# Variants of a minibinder against an SseB domain protein

The target is SseB protein N-terminal domain-containing protein: MDRDDNRKMDEGLQGNEKIEQAIRELQQAPSGEELAHTLTVVRRRMKEGGQFIVAVEPPRGDGKIQIQAIQTADGQQWWAAFTSFEEELKGSGSVMSTFLSDMEKLFTAALGTEGINGVIVNPWNRTLMMDKNLIQIVLGNQHS

The starting binder is: PPDPDYREFLRLEGGGSTFERLRRQLRAFLAEREERDARGEPADGVSSTESDANALADGDENEEELLAGFRYFRRRR

Modelled complex:
Amino acid sequence: MDRDDNRKMDEGLQGNEKIEQAIRELQQAPSGEELAHTLTVVRRRMKEGGQFIVAVEPPRGDGKIQIQAIQTADGQQWWAAFTSFEEELKGSGSVMSTFLSDMEKLFTAALGTEGINGVIVNPWNRTLMMDKNLIQIVLGNQHS
Amino acid sequence: PPDPDYREFLRLEGGGSTFERLRRQLRAFLAEREERDARGEPADGVSSTESDANALADGDENEEELLAGFRYFRRRR
């Protein structure tokens, strides 16, 4: 049918290059000032309705989503999130289904999920590890 | 003029403990990843975490709105 839902499938990803650039700068010149800048960029994208890609097992129609996680050497588990499909494709060839999640909803869900330590953004390239403390800081007064 | 969000985050960074924690976590993660890459192991995560779809949708979306906001379509590149 003739529909205007031909809006770009990646509309929520447009602008994520600002996060990628901030992460690059933070890794090139690590400092509290660069971290503050990076968090500012993430919050701005979040408030604009920006999205991350998450890799999931194919949905089974039961309302449950299995999100790809990474276990770090200290035994903590983290959800993996990606700013672009190029970042997601840097993983192995056994790619799962993907979906786009609003950043705010993903961060809020992570805070409410026992058993994970946070969200790792772009784990296969220039990486930002958002533990629950950083997530809470970026969300600010969202949970009053 | 200073961005209010930047000033907030910079203030919360006072003392440097948040940055130092992040740097330590990242350094450990990158070292582990570098060793895995050197052995030719896959870069993928090795586990998955189940979550309720309503939790990702903040609880006030129904399933129809959830599916419209989430794209379940890519099993492959």
């Amino acid at each position: 049918m003739d529909r205007d839902d031909n809006r770009k499938m990646d509309e929520g990803l447009q602008g994520n290059e600002k996060i990628e650039q901030a992460i690059r700068e933070l890794q090139q010149a690590p400092s509290g000032e660069e971290l503050a800048h990076t968090l500012t960029v993430v919050r701005r994208r979040m408030k604009e309705g920006g999205q991350f890609i998450v890799a999931v097992e194919p949905p089974r129609g039961d309302g449950k989503i299995q999100i790809q996680a990474i276990q770090t050497a200290d035994g903590q588990q983290w959800w993996a999130a990606f700013t672009s499909f190029e970042e997601e494709l840097k993983g192995s060839g056994s790619v799962m289904s993907t979906f786009l999640s609003d950043m705010e909803k993903l961060f809020t869900a992570a805070l409410g999920t026992e058993g994970i330590n946070g969200v790792i953004v772009n784990p296969w390239n220039r990486t930002l590890m958002m533990d629950k403390n950083l997530i809470q800081i970026v969300l600010g007064n969202q949970h009053s | 003029p200073p961005d209010p969000d930047y000033r907030e985050f910079l203030r919360l960074e006072g003392g440097g403990s948040t940055f130092e924690r992040l740097r330590r976590q990242l350094r450990a993660f990158l070292a582990e990843r570098e060793e895995r890459d050197a052995r030719g192991e896959p870069a993928d995560g090795v586990s998955s975490t189940e979550s309720d779809a309503n939790a990702l949708a903040d609880g006030d979306e129904n399933e129809e709105e959830l599916l419209a906001g989430f794209r379940y379509f890519r099993r492959r590149r």

Every structure and binding effect described here is computed, not measured.

## Round 1

Binder Asp5 forms a salt bridge with target Arg43, and binder Asp44 hydrogen-bonds to target Ser92 and Ser94. How do D5P and D44N fare?

They rank far worse, so the starting binder remains the template, the best design so far. No reliable pose emerges. Proline removes a charge and may disturb the first helix, but neither replacement is tested alone.

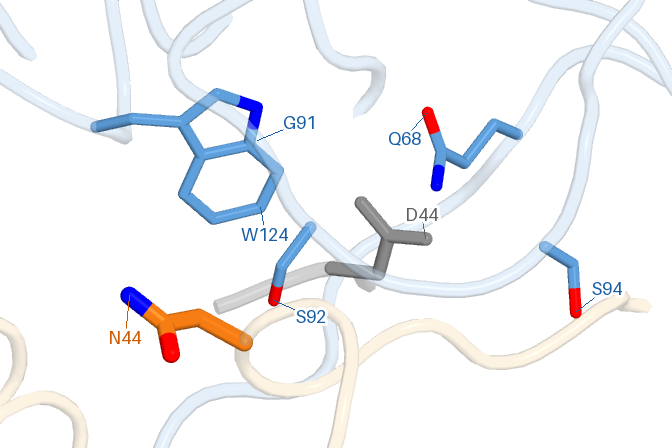
D44N is shown with the old side chain gray, the new one orange, and target residues, including Ser92 and Ser94, blue. Only one of the repeated predictions is pictured each time, with dashes for its possible hydrogen bonds; some don't hold up in repeat predictions, and the text doesn't count them.

## Round 2

Leu67 and Gly69, in the binder's third helix, make no lasting target contact. What do L67M and G69R do?

They are predicted to be tolerated, and the template stays. Met67 meets target Pro59, while Arg69 touches target Phe99, hydrogen-bonds to Leu100 and pairs with Asp102. These added contacts leave the tie unexplained.

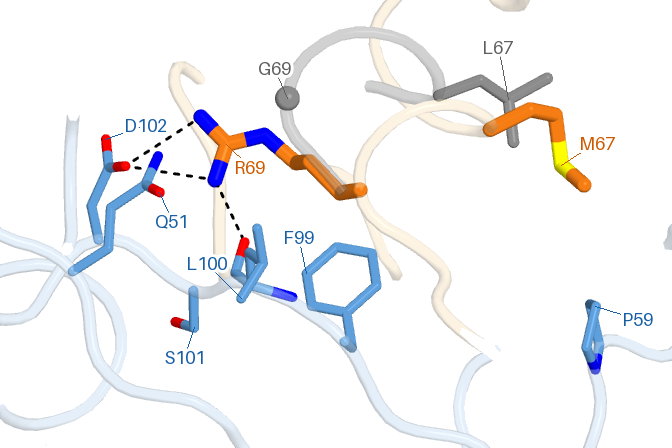
G69R and L67M near target Pro59, Phe99 and Asp102, with the old binder overlaid on the new pose.

## Round 3

Binder Asp3 pairs with target Arg44, and binder Phe9 nestles among target Ala36, Leu39, Thr40, Arg43, Ile137 and Val138. What follows from D3W and F9I?

The variant is a far poorer predicted binder and is dropped. Its pose is uncertain; the lost charge, the lost ring or both could be responsible.

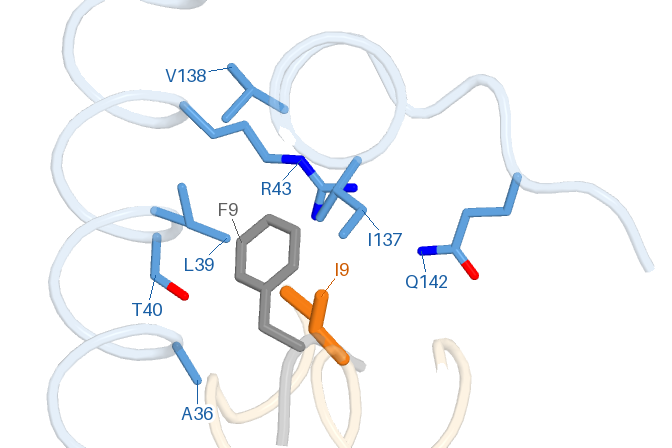
F9I amid target Leu39, Arg43 and Ile137.

## Round 4

Gly45, in a binder loop, only grazes target Gln68, Ala69, Ile70 and Trp124. Where does G45F rank?

It ranks better and becomes the template. Phe45 settles against those residues and target Ala55, Ala80, Ser94 and Val95. The ring probably fills a largely nonpolar hollow that glycine leaves empty.

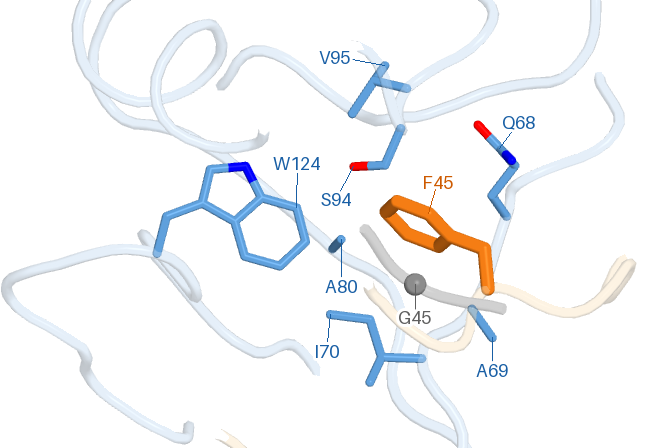
G45F beside target Ile70, Val95 and Trp124.

## Round 5

Binder Phe19 covers target Pro30 through Gly32 and Leu35. Binder Leu56 touches target Ile67, Phe99 and Leu106, its backbone bonding to Ser101 and Asp102. How do F19S and L56Y compare?

They come out behind in the prediction and are discarded. Ser19 retains only target Ser31 and Leu35; Tyr56 reaches target Lys105 and Ala109 but loses the backbone bonds. Either reduced burial or a displaced loop could account for this.

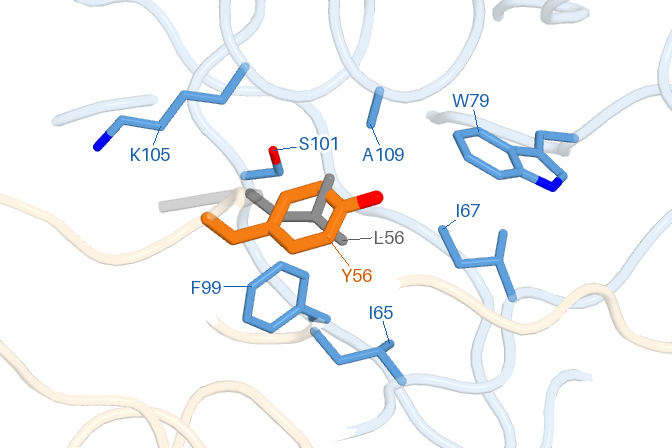
L56Y near target Ile65, Phe99 and Lys105.

## Round 6

Binder Phe29 rests on target Ile120, Pro123, Thr127 and Met129, and binder Ala57 on target Phe99. What is the effect of F29L and A57L?

The pair is predicted to be damaging and is not kept. Leu57 still touches target Phe99, while Leu29 gains target Thr72 but leaves Pro123 and Thr127. Leucine may cover this patch less well than a ring, though its effect is not isolated.

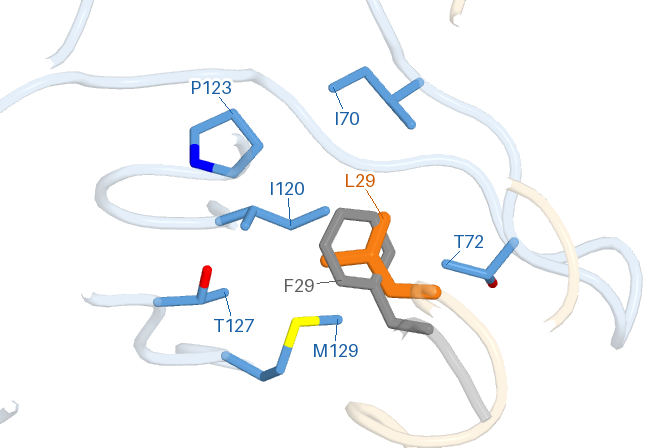
F29L facing target Ile120, Pro123 and Met129.

## Round 7

Leu12, in the binder's first helix, leans on target Ile137. Does L12A matter?

The ranking hardly moves, and the template stands. Ala12 still reaches Ile137, suggesting that the longer side chain adds little.

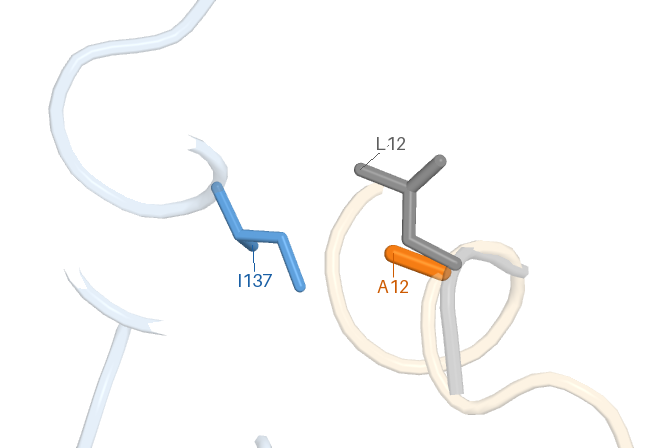
L12A next to target Ile137.

## Round 8

Thr18, in the binder's second helix, contacts target Leu134. What does T18S do?

It is predicted to be tolerated, but is not adopted. Ser18 instead hydrogen-bonds to target Asn133, perhaps offsetting the missing methyl group.

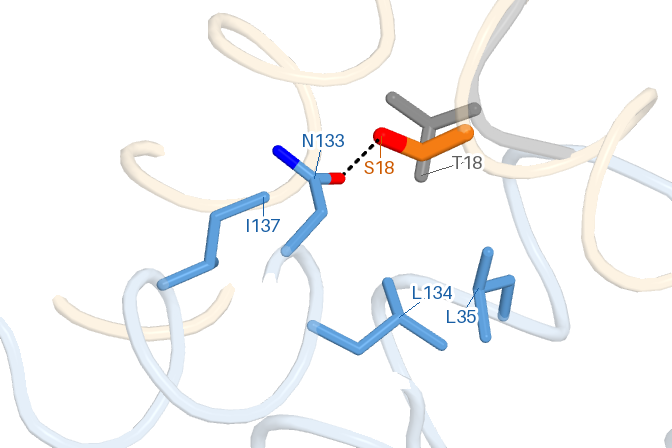
T18S near target Asn133 and Leu134.

## Round 9

Binder Phe9 sits between the target helices bearing Leu39 and Val138. Binder Arg33 touches target Trp124 and hydrogen-bonds to Pro123, Asn125 and Thr127. How do F9I and R33A fare?

They rank level with the template, which stays. Ile9 keeps its target partners except Val138, and Ala33 loses contact, so Arg33's bonds appear dispensable. Round 3's result may therefore reflect D3W, or a less forgiving template without Phe45.

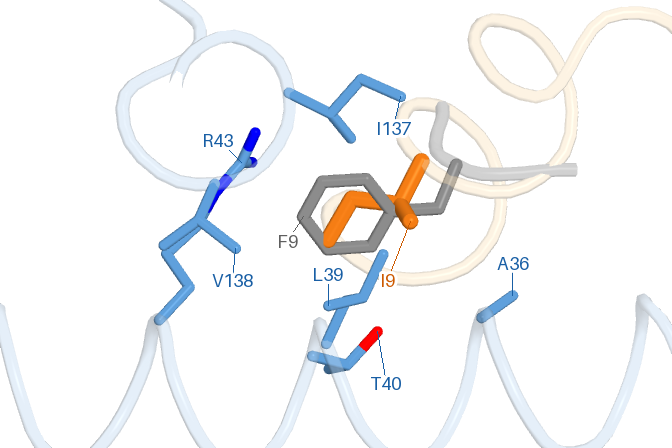
F9I among target Ala36, Leu39 and Val138.

## Round 10

Binder Phe9 occupies that same site, while binder Ala55 just brushes target Lys105. What about F9W and A55Q?

This variant is inferior by the score and is set aside. Gln55 remains marginal, but Trp9 touches only target Ile137 and Gln142, and binder Asp5 loses its salt bridge. The indole is probably too bulky for the site.

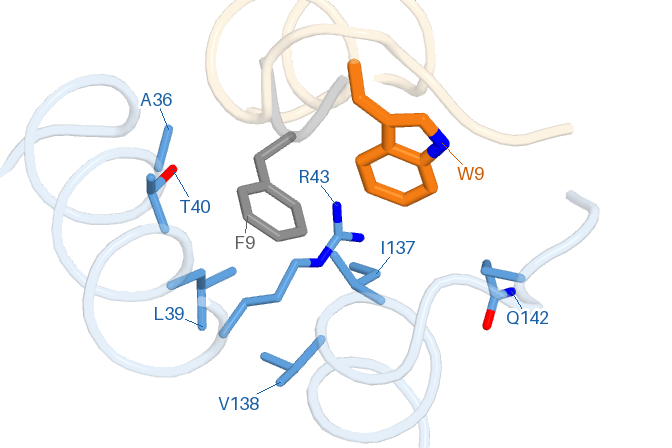
F9W near target Arg43, Ile137 and Gln142.

## Round 11

Binder Asp44 now shares a backbone hydrogen bond with target Gln71. Binder Arg76 bonds likewise to target Met96 and touches Gly93 and Val95. Where do D44A and R76E rank?

They rank about the same, leaving the template unchanged. Neither new residue holds a contact, but binder Arg75 bonds to the backbone of target Val95, so these loops may adjust readily.

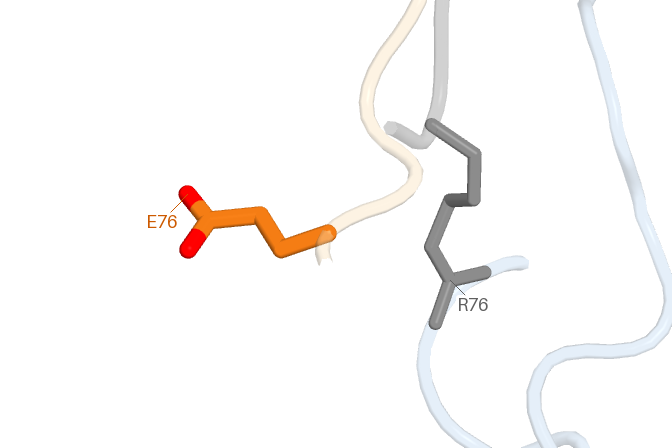
R76E with the old binder overlaid on the new pose and no target residue near enough to draw.

## Round 12

Ser51, in the binder's strand, pairs its backbone with target Ile65; binder Gly69 has no stable partner. What do S51L and G69R do?

They come out ahead in the prediction, and both enter the template. Leu51 keeps the pairing, and Arg69 again engages target Phe99, Leu100 and Asp102. Since G69R brings no gain in round 2, leucine may help by suiting its nonpolar surroundings, but the differing backgrounds prevent firm credit.

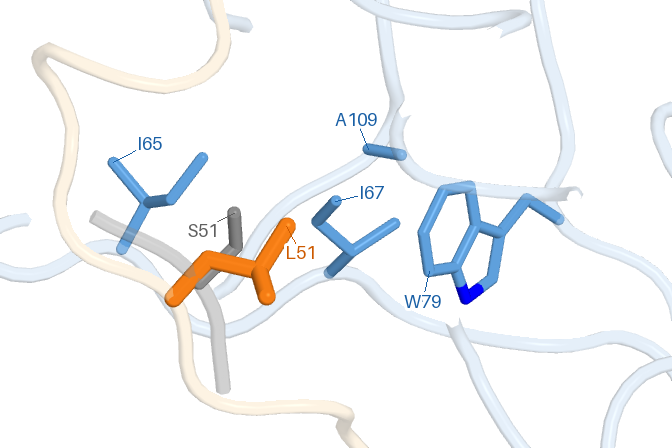
S51L beside target Ile65, Ile67 and Trp79.

## Round 13

Binder Glu50 forms a salt bridge with target Arg60, touches Lys64 and hydrogen-bonds to Gln66. How does E50S compare?

The prediction is essentially unchanged, as is the template. Ser50 keeps the Gln66 bond. The salt bridge seems to be worth little, as is common where water competes for the charges.

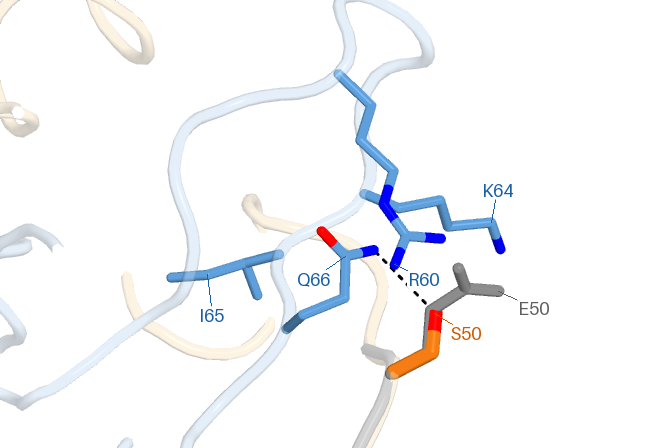
E50S near target Arg60, Lys64 and Gln66.

## Round 14

Binder Glu13 skims target Gly32 and Leu35, and binder Ala43 lies against target Trp124. What follows from E13A and A43I?

The result is a better predicted binder and the next template. Ile43 bridges target Ile70 and Trp124, while Ala13 lightly touches target Leu35, Leu39, Leu134 and Ile137. Added packing, removal of a charge near nonpolar residues, or both may help.

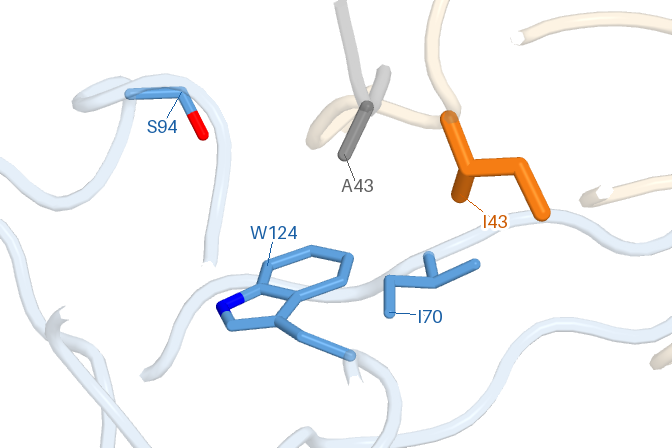
A43I beside target Ile70 and Trp124.

## Round 15

Binder Glu32 touches target Thr72 and Ala73, bonding to the latter's backbone; binder Ile43 spans target Ile70 and Trp124. Do E32L and I43V change the ranking?

Not appreciably, so the template holds. Leu32 retains only Thr72, while Val43 keeps both partners. A smaller branched side chain apparently suffices at 43.

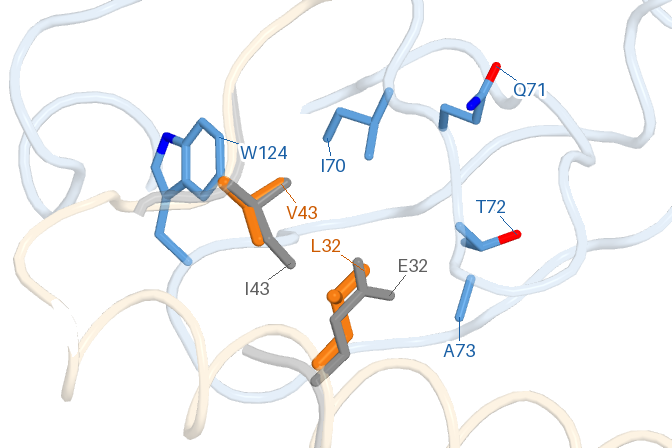
E32L and I43V near target Ile70, Thr72 and Trp124.

## Round 16

Binder Asp44 hydrogen-bonds to target Ser94. Binder Leu56 lies among target Ile65, Ile67, Phe99 and Leu106, its backbone bonded to Ser101 and Asp102. How do D44Y and L56Y fare?

They rank worse and are rejected. Tyr44 makes only glancing contact, and Tyr56 loses target Ile67 and Leu106, its backbone bonding to Lys105 instead. Together with round 5, this suggests tyrosine fits poorly at 56, although it is never tested alone.

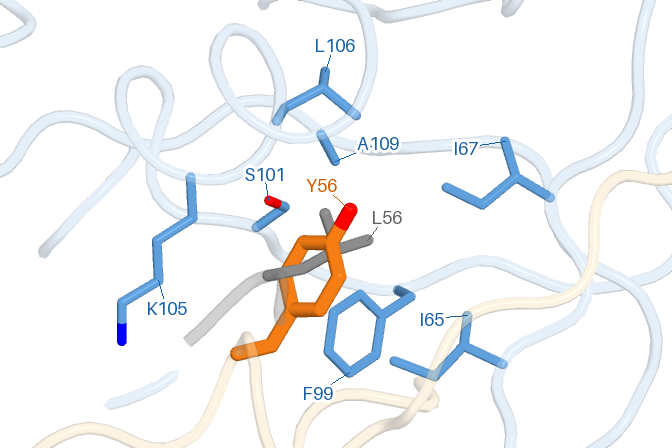
L56Y amid target Ile65, Phe99 and Leu106.

## Round 17

Binder Gln25 touches target Trp78 and Met129 and hydrogen-bonds to Asp131; binder Tyr72 scarcely reaches target Ser97. What do Q25F and Y72F do?

They are equivalent to the template by the score and are not retained. Phe25 keeps the same neighbours without the bond, and Phe72 meets target Pro58 and Pro59. New packing may balance lost polar contact.

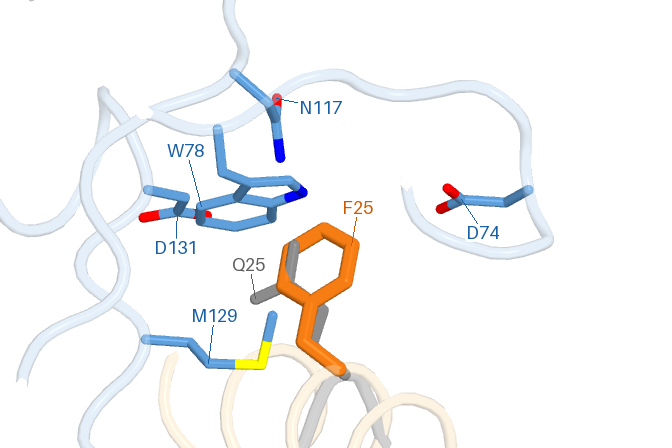
Q25F facing target Trp78, Met129 and Asp131.

## Round 18

Binder Tyr6 rests on target Ala36 and His37, its backbone bonding to Thr40; binder Arg76 now lacks a steady partner. What about Y6L and R76M?

The replacements are predicted to be tolerated, and the template stays. Leu6 loses only His37, and Met76 remains free, so the ring at 6 seems optional.

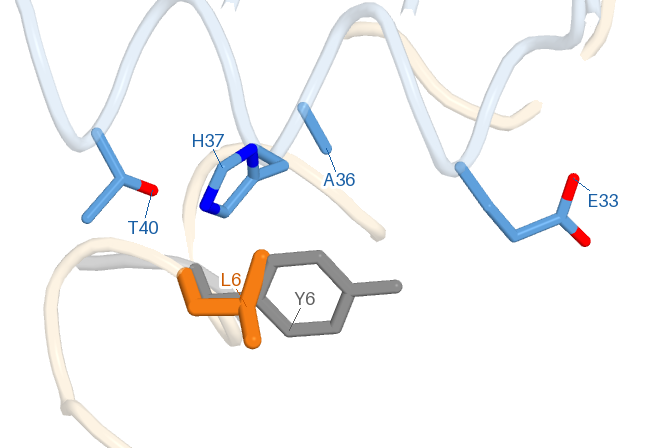
Y6L near target Ala36, His37 and Thr40.

## Round 19

Binder Phe29 covers target Ile120, Pro123, Thr127 and Met129, while binder Leu56 fills the site around target Phe99. Where do F29M and L56N rank?

They come out behind in the prediction and are dropped. Met29 trades target Thr127 for Thr72. Asn56 preserves the backbone bonds but loses target Ile67, Phe99 and Leu106. Hydrogen bonds may not substitute for nonpolar packing here, though either replacement could be responsible.

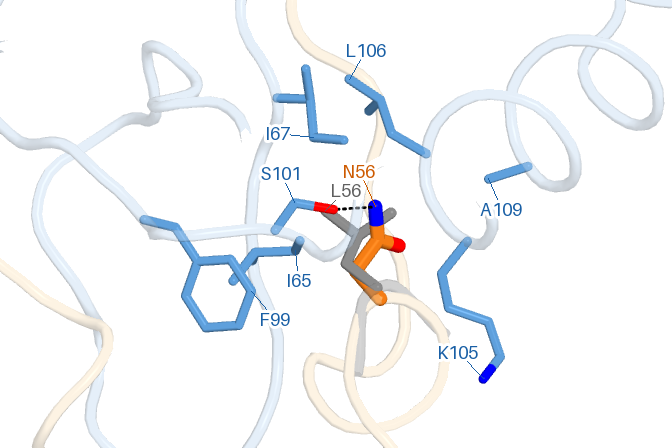
L56N among target Ile67, Phe99 and Ser101.

## What the predictions favor

The best design carries G45F, S51L, G69R, E13A and A43I, and ranks far better than the start: PPDPDYREFLRLAGGGSTFERLRRQLRAFLAEREERDARGEPIDFVSSTELDANALADGDENEEELLARFRYFRRRR

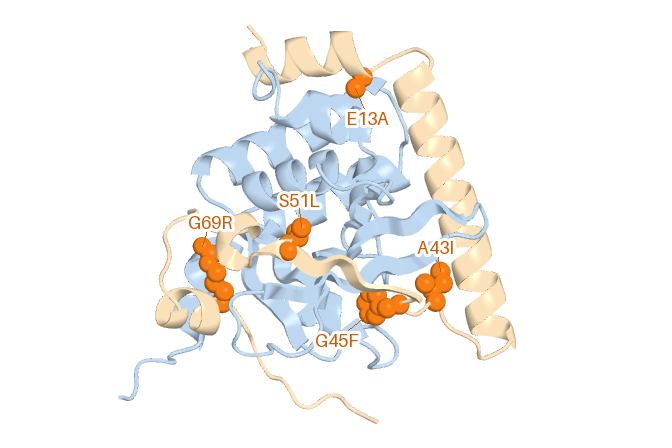
The final complex has the target pale blue, the binder pale orange, and side chains that differ from the start as orange spheres.

The predictions favor well-fitted nonpolar side chains around a binder strand that pairs with the target backbone at Ile65, Ile67 and Ala69. The clearest evidence is for binder Phe45, against target Ile70, Val95 and Trp124. Paired replacements also support, on the binder, leucine at 56, phenylalanine at 19 and 29, phenylalanine or possibly isoleucine at 9, and isoleucine or valine at 43. Binder Ala13, Leu51 and Arg69 belong to favored pairs, without individual proof.

Variants with tryptophan at 9, tyrosine or asparagine at 56, or no ring at 19 or 29 rank worse, and those altering binder Asp3 or Asp5, which face target Arg44 and Arg43, rank far worse. The predictions argue for avoiding these, though each comes with a second replacement. The binder's polar side chains at 25, 32, 33 and 50 appear much easier to exchange.